Substitutions in a nanobody designed against SSO0352

The target is the DNA-binding protein SSO0352.

Target sequence: MSTPNSYDDEELEELLRRKAAQEQKRIEEERKRKAELESQKESILRVILTPEARQRLTNIKLVKPEFAESLENQLIALAQSGRIKIPITDEELKQILEQISQQNRRDFKIQIRERGWK

Starting nanobody, numbered sequentially along the chain: QVQLVESGGGLVQAGASLRLSCAASGSLSDVIPIHMGWYRQAPGKQRELVAAIDSFGGDTNYADSVKGRFTISRDRAKNMVYLQMNSLKPEDTAVYYCNFEFLKDLKFRSSWGQGTQVTVSS

Backbone model:
Amino acid sequence: MSTPNSYDDEELEELLRRKAAQEQKRIEEERKRKAELESQKESILRVILTPEARQRLTNIKLVKPEFAESLENQLIALAQSGRIKIPITDEELKQILEQISQQNRRDFKIQIRERGWK
Amino acid sequence: QVQLVESGGGLVQAGASLRLSCAASGSLSDVIPIHMGWYRQAPGKQRELVAAIDSFGGDTNYADSVKGRFTISRDRAKNMVYLQMNSLKPEDTAVYYCNFEFLKDLKFRSSWGQGTQVTVSS
Repeated sequence: MSTPNSYDDEELEELLRRKAAQEQKRIEEERKRKAELESQKESILRVILTPEARQRLTNIKLVKPEFAESLENQLIALAQSGRIKIPITDEELKQILEQISQQNRRDFKIQIRERGWK
Repeated sequence: QVQLVESGGGLVQAGASLRLSCAASGSLSDVIPIHMGWYRQAPGKQRELVAAIDSFGGDTNYADSVKGRFTISRDRAKNMVYLQMNSLKPEDTAVYYCNFEFLKDLKFRSSWGQGTQVTVSS
């Protein structure tokens, strides 16, 4: 029941099964690699942050995971460069976060004024 | 991106005091400060460090020629750094530049102000 230029139904099903298995393996390998990178990052963060600063960053990660990851990468780069004193304290982390919050509020106020609200 | 504006320079008599201010503005929401400080350059001389303050740990560093007379301080909330200059001498005559070292997008960057003239007459 096969044509000369096509796979039969059994051959096609096996090919699709193999591709699904390969994709599942790739997904699992990527999950494992991501978990290893996160564990390495956590080990570095334990060295470069005080316990209180590390907890604050973990709490931020629960609410704003992309922002927290970006900040973690930058703090790691700073610490590894030797340009800053470690460990980074919770007060210093709070000051960085406050700077970001104040800049966002300024941008919001400018937008309101330009739109002519009120 | 990050712009620095110095103020507070001028002409004063020896023994007087001046306070320099440096305001950082622009896109600061994704910037992590490393150092802020003051450099100076007199005619015919190389630019030299006067005073710097670390953003982490708060350590200060002063040129020997100004220790005990100059004090650097900052206001993180306003993104300001100050240089209080007491007991000014004619050799303090120079253009004073504000410097801001920071991390942005995983790259280390430095920004400089245009300078403010300090002239100390005898």

Nothing here is measured in a lab: every structure and every outcome is a computed prediction.

Trial 1 makes I34->L, F56->H and L103->I in the starting binder, our first reference. From what the model says, these substitutions likely diminish binding greatly. In the reference, all three side chains touch target L78, and binder F56 also reaches target I84, I88, E92 and I96. The variant cannot be placed reliably on the target. Histidine may be too polar for this mostly hydrophobic patch, but any of the three changes could be responsible.

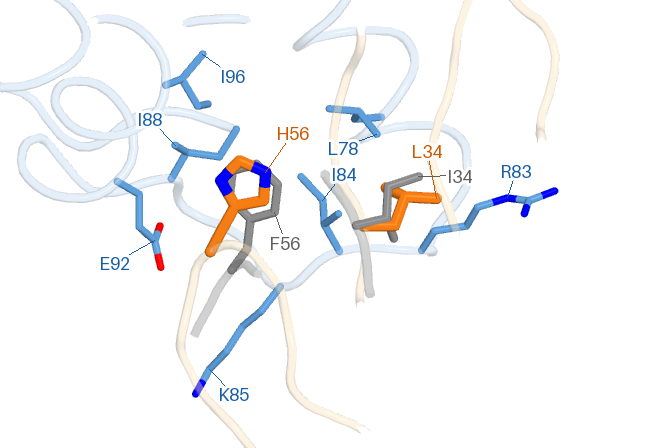
Binder F56->H and I34->L are overlaid on the reference pose near target L78, R83, I84 and I96, with old side chains gray, new ones orange and target residues blue. Throughout, dashed lines are the polar contacts of just the one model drawn; some don't hold up in repeat predictions, and the text doesn't count them.

In trial 2, when you put M36->N, F56->L and K104->E into the binder, predicted affinity falls steeply. Binder M36 has no stable target contact and K104 only grazes target Q74, so F56 is the one substantial contact being altered. No dependable pose emerges. A polar residue at 36 might disturb the nanobody's own core, and the charge reversal at 104 might suit this acid-rich target poorly, but neither is tested alone.

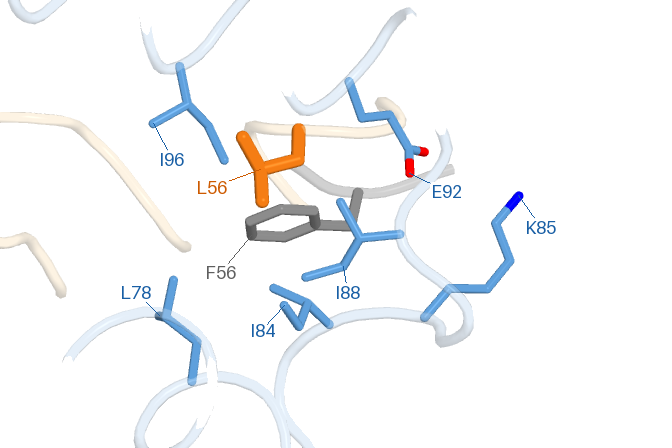
Binder F56->L is shown with target L78, I84, I88, E92 and I96.

Trial 3 combines L28->W, D30->E and F108->W. As far as binding the target goes, the set is predicted to be highly detrimental. In the reference, the backbone of binder L28 hydrogen-bonds to target Q99, D30 brushes target Q74, and F108 rests against target L78, S81 and R83. Two tryptophans may be too bulky, though the variant's position is too uncertain to tell.

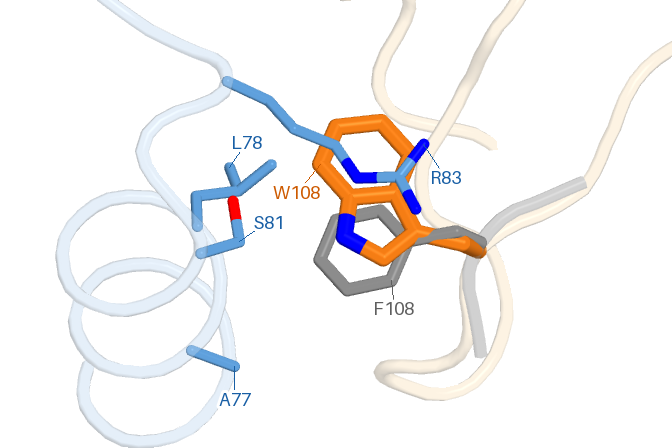
Binder F108->W is overlaid on the reference pose beside target A77, L78, S81 and R83.

If the binder undergoes V31->I, P33->I and F56->L, as in trial 4, its complex with the target is expected to form more readily. This variant becomes the reference. Binder I33 lies against target Q99, which the proline hardly reaches. L56 keeps target E92 and I96 while giving up the rest of the phenylalanine's patch, and binder I32 gains contact with target I96. Hydrogen bonds from binder positions 31, 57 and 76 disappear, as does the contact of binder S29 with target Q103. Replacing proline may let the CDR1 loop settle better, though the credit belongs to the group. F56->L, also present in trial 2, is evidently tolerable in this company.

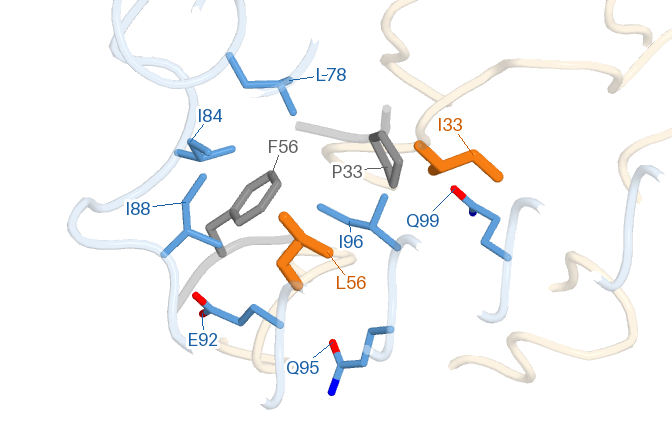
Binder F56->L and P33->I are shown with target L78, E92, I96 and Q99.

Trial 5 makes H35->I alone, which the model says likely weakens binding severely. Binder H35 leans on target R83 and hydrogen-bonds to its backbone. The isoleucine side chain cannot form that bond and finds no lasting contact. The cost could come from the lost contacts, from fitting a branched side chain here, or from both.

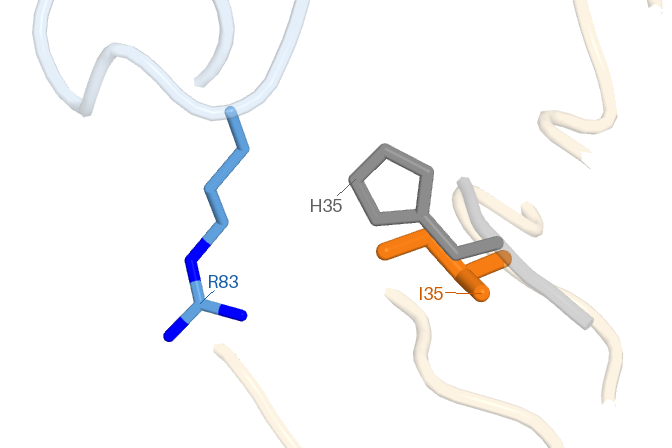
Binder H35->I is shown beside target R83.

In trial 6, when you put L28->F and I34->V into the binder, computed affinity rises, and both are carried into the new reference. Binder F28 keeps the leucine's contact with target Q103 and adds a backbone hydrogen bond to it, as does binder I31. V34 trades target L78 and R83 for I84. Binder L106 gains target A77, while I33 stops packing against target Q99. The pair seems to seat CDR1 more favorably, although we cannot separate their contributions.

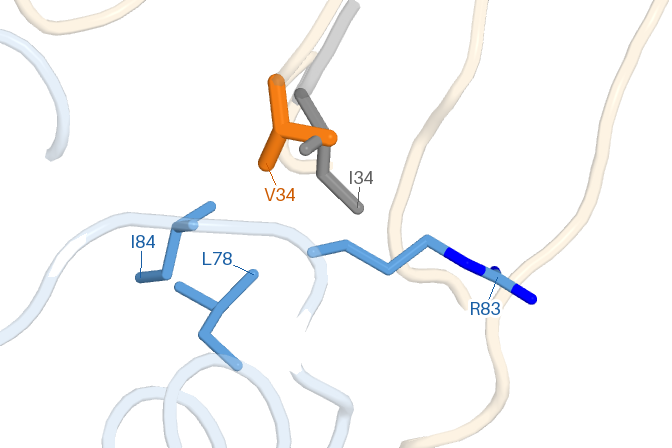
Binder I34->V is shown with target L78, R83 and I84.

Trial 7 brings F28->Y, L56->Q and L103->M. For binding the target, the combination is modelled as strongly detrimental, and it yields no trustworthy pose. In the reference, binder F28 meets target Q103, L56 covers target E92 and I96, and L103 sits on target Q74, A77 and L78. Added polarity at 28 and 56, or a more flexible chain at 103, could loosen this packing.

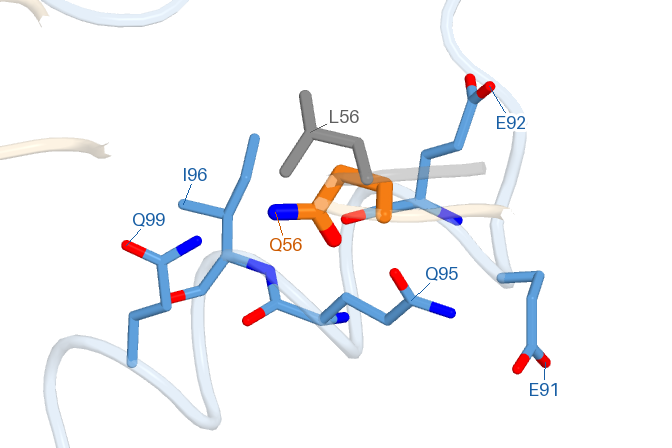
Binder L56->Q is overlaid on the reference pose near target E92, Q95, I96 and Q99.

If the binder undergoes E101->R and L103->A, as in trial 8, the complex is predicted to form far less readily. Alanine is probably too short to cover target Q74, A77 and L78 as leucine does. Binder E101 lies at the edge of target R83, so arginine there could bring like charges together. Both explanations are inferences from the reference, because the variant has no reliable placement.

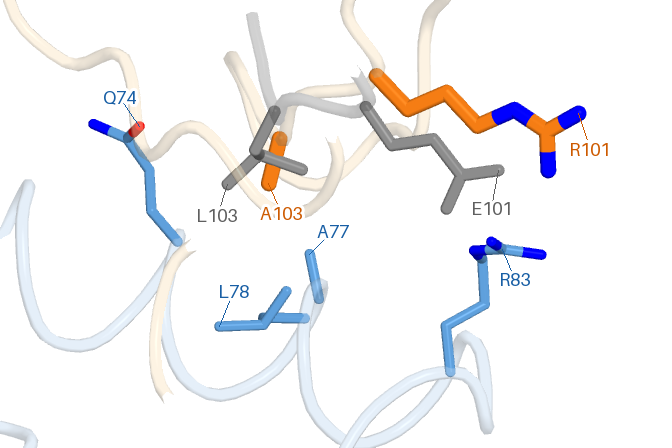
Binder L103->A and E101->R are shown with target Q74, A77, L78 and R83.

Trial 9 tests L103->I by itself. According to the model, it likely diminishes binding a great deal. Where leucine spans target Q74, A77 and L78, isoleucine retains only L78. Binder I32 also loses target L78, while V34 picks it up. The two isomers have the same size and similar hydrophobicity, which suggests that this stretch of target helix is sensitive to where the side chain branches.

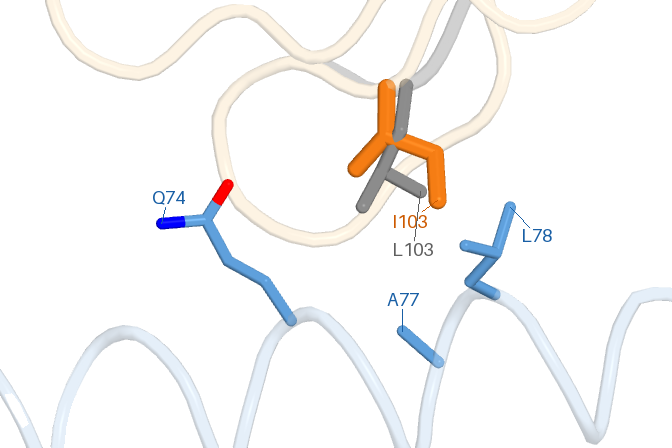
Binder L103->I is shown with target Q74, A77 and L78.

In trial 10, putting I32->G, L56->M and E101->L into the binder makes predicted affinity fall sharply. Binder I32 bridges target Q74, L78 and I96, and glycine has no side chain to do so. The other substitutions alter the contact with target E92 and I96 and remove a negative charge near target R83. Without a credible pose, the blame cannot be divided.

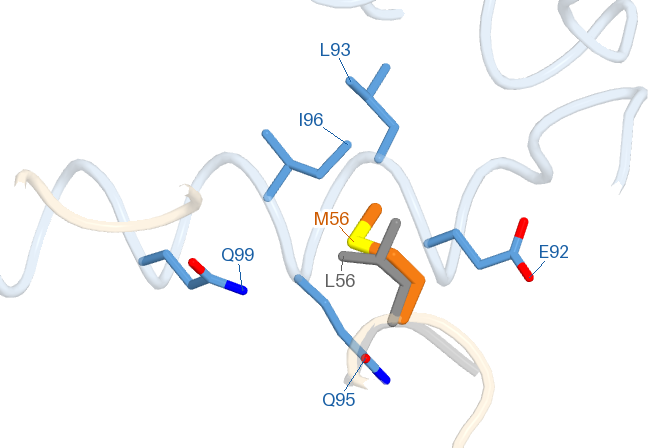
Binder L56->M is overlaid on the reference pose near target E92, L93, Q95 and I96.

Trial 11 makes F28->L, S55->T and L56->S. As far as predicted binding goes, these are very detrimental, and the variant's position is unresolved. Serine at 56 offers little hydrophobic surface to target I96, and threonine's extra methyl might disturb the hydrogen bond from binder S55 to target Q99. Restoring leucine at 28, beside target Q103, also undoes part of trial 6.

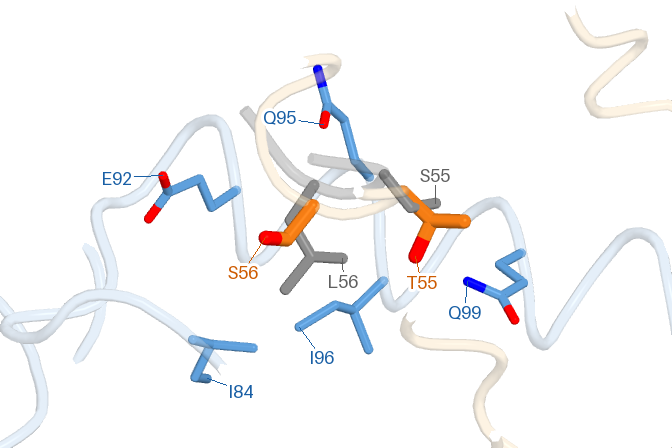
Binder L56->S and S55->T are shown with target E92, Q95, I96 and Q99.

If the binder undergoes H35->A and F108->Y, as in trial 12, the complex is expected to form about as readily, and the reference stays. Binder A35 loses the hydrogen bond to the backbone of target R83. Y108 keeps target S81 and R83 but leaves L78. Compare trial 5: unless the tyrosine compensates, the histidine's bond is dispensable, and isoleucine's shape may be the real difficulty there.

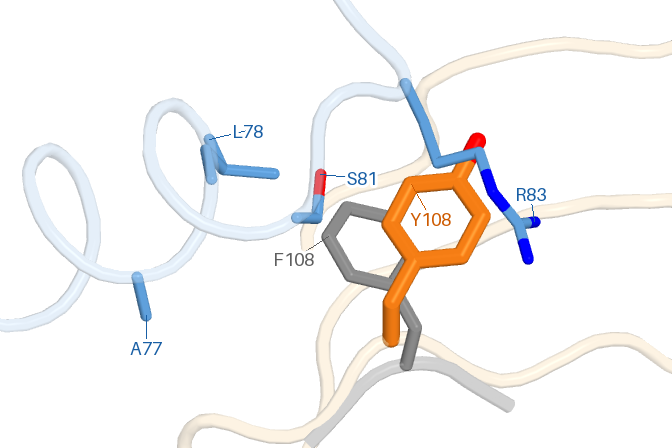
Binder F108->Y is shown with target A77, L78, S81 and R83.

Trial 13 pairs I33->L with L103->F. From what the model says, they likely reduce binding substantially. Binder F103 still touches target Q74, A77 and L78, while L33 replaces a backbone hydrogen bond to target Q99 with packing. The nanobody shifts, however: binder I31 loses its bond to target Q103, I32 leaves target Q74, and V34 leaves target I84. A larger side chain may keep its own partners while displacing its neighbors, although the change at 33 could also contribute.

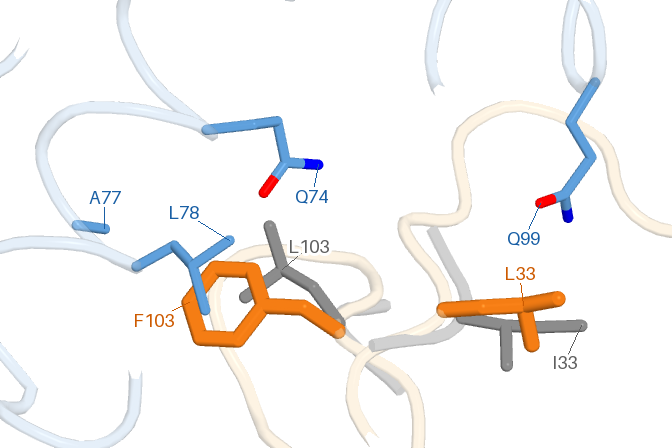
Binder L103->F and I33->L are shown with target Q74, A77, L78 and Q99.

In trial 14, when you put L103->D and F108->I into the binder, modelled affinity drops a long way, and no convincing pose remains. Aspartate would set a charge against the nonpolar target residues A77 and L78, where shedding its water is probably costly. Isoleucine at 108 removes the flat ring that lies against target L78, S81 and R83.

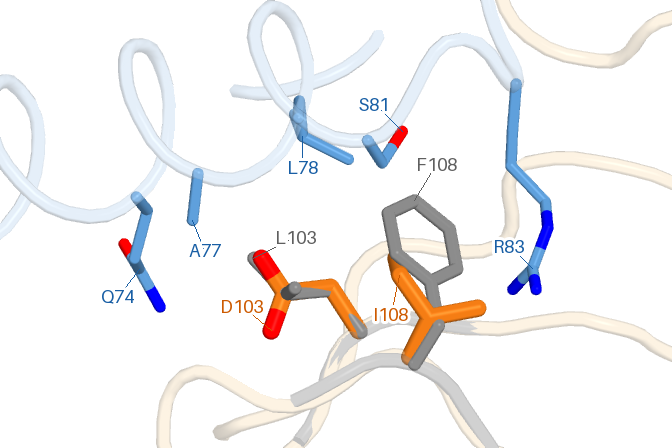
Binder L103->D and F108->I are overlaid on the reference pose near target Q74, A77, L78, S81 and R83.

Trial 15 makes S55->A and L106->I. For binding the target, the pair is predicted to be detrimental, though less severely. Binder A55 lacks the serine hydroxyl, loses the hydrogen bond to target Q99, and only skims Q95 and Q99. I106 retains target N73, Q74 and A77, while binder V34 loses target I84. The missing bond is a plausible cause, but it is not isolated.

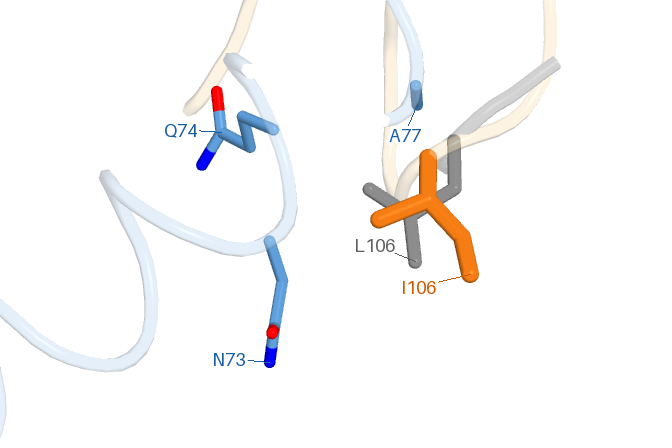
Binder L106->I is shown with target N73, Q74 and A77.

If the binder undergoes G57->S, as in trial 16, the complex is predicted to form more readily, and this variant becomes the reference. Glycine lightly touches target E92 and Q95, serine lightly touches only E92, and binder F108 loses target L78. These contacts do not explain the gain. Serine allows less backbone freedom than glycine and may steady the CDR2 loop.

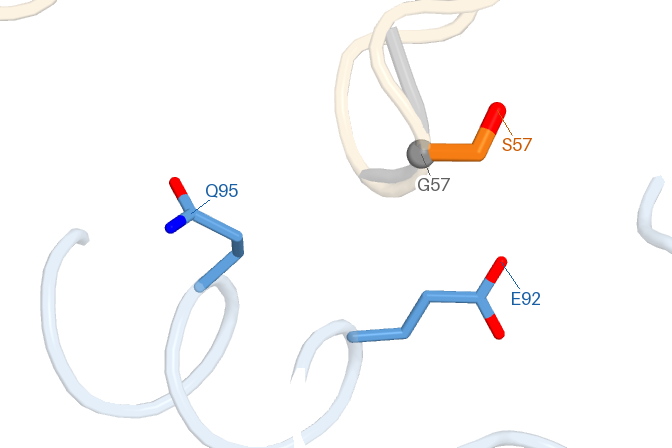
Binder G57->S is shown with target E92 and Q95.

In trial 17, when you put D30->S and F108->N into the binder, expected affinity falls greatly. Binder D30 only grazes target Q74, whereas S30 makes a backbone hydrogen bond to target Q103. N108 keeps target R83 but loses S81. The small amide may be a poor replacement for a broad aromatic face, though a cost at position 30 cannot be excluded.

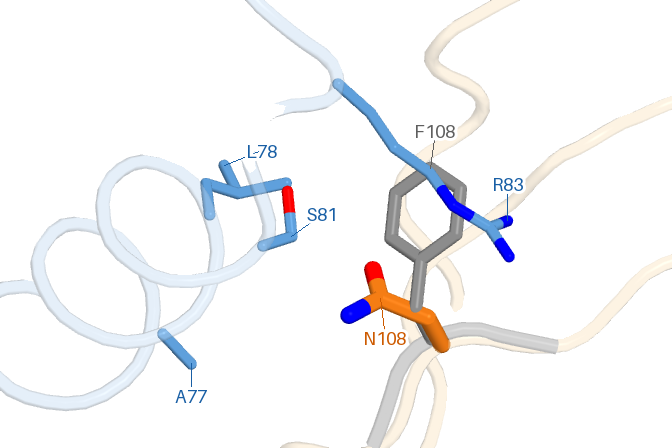
Binder F108->N is shown with target A77, L78, S81 and R83.

The best design overall comes from trial 16 and carries L28->F, V31->I, P33->I, I34->V, F56->L and G57->S. It is predicted to bind far better than the start, with moderate confidence in the modelled interface.

Final sequence: QVQLVESGGGLVQAGASLRLSCAASGSFSDIIIVHMGWYRQAPGKQRELVAAIDSLSGDTNYADSVKGRFTISRDRAKNMVYLQMNSLKPEDTAVYYCNFEFLKDLKFRSSWGQGTQVTVSS

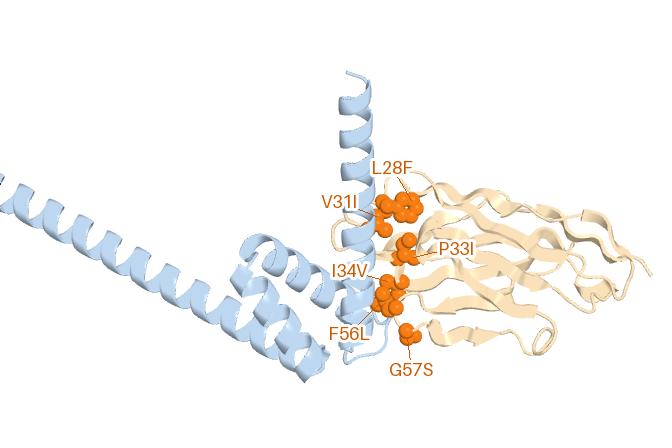
The whole final complex is shown with the target pale blue, the binder pale orange and the side chains that differ from the start as orange spheres.

The predictions favor a binder that covers target Q74, A77, L78 and I96 with well-fitted aliphatic side chains. Leucine at binder position 103 has the clearest support, since even isoleucine fares much worse. Binder I32, L56 and L106 extend that surface, and V34 meets target I84. At binder position 108, phenylalanine or perhaps tyrosine suits target S81 and R83. Binder F28, I31, I33, V34 and L56 are favored as members of groups, whereas S57 helps on its own.

Polar contacts surround this center. In the final model, binder S55 and the backbone of I33 hydrogen-bond to target Q99, and binder D59 and E101 form salt bridges with target K85 and R83, respectively. In the binder's framework, R76 bonds to target Q95 and the backbone of A77 to target R106. The predictions favor keeping these partners and avoiding isoleucine at binder positions 35 and 103. More tentatively, since the evidence comes from combined substitutions, they discourage glycine at 32, polar residues at 56, loss of the acid at 101, other replacements for leucine at 103, and tryptophan or nonaromatic side chains at 108.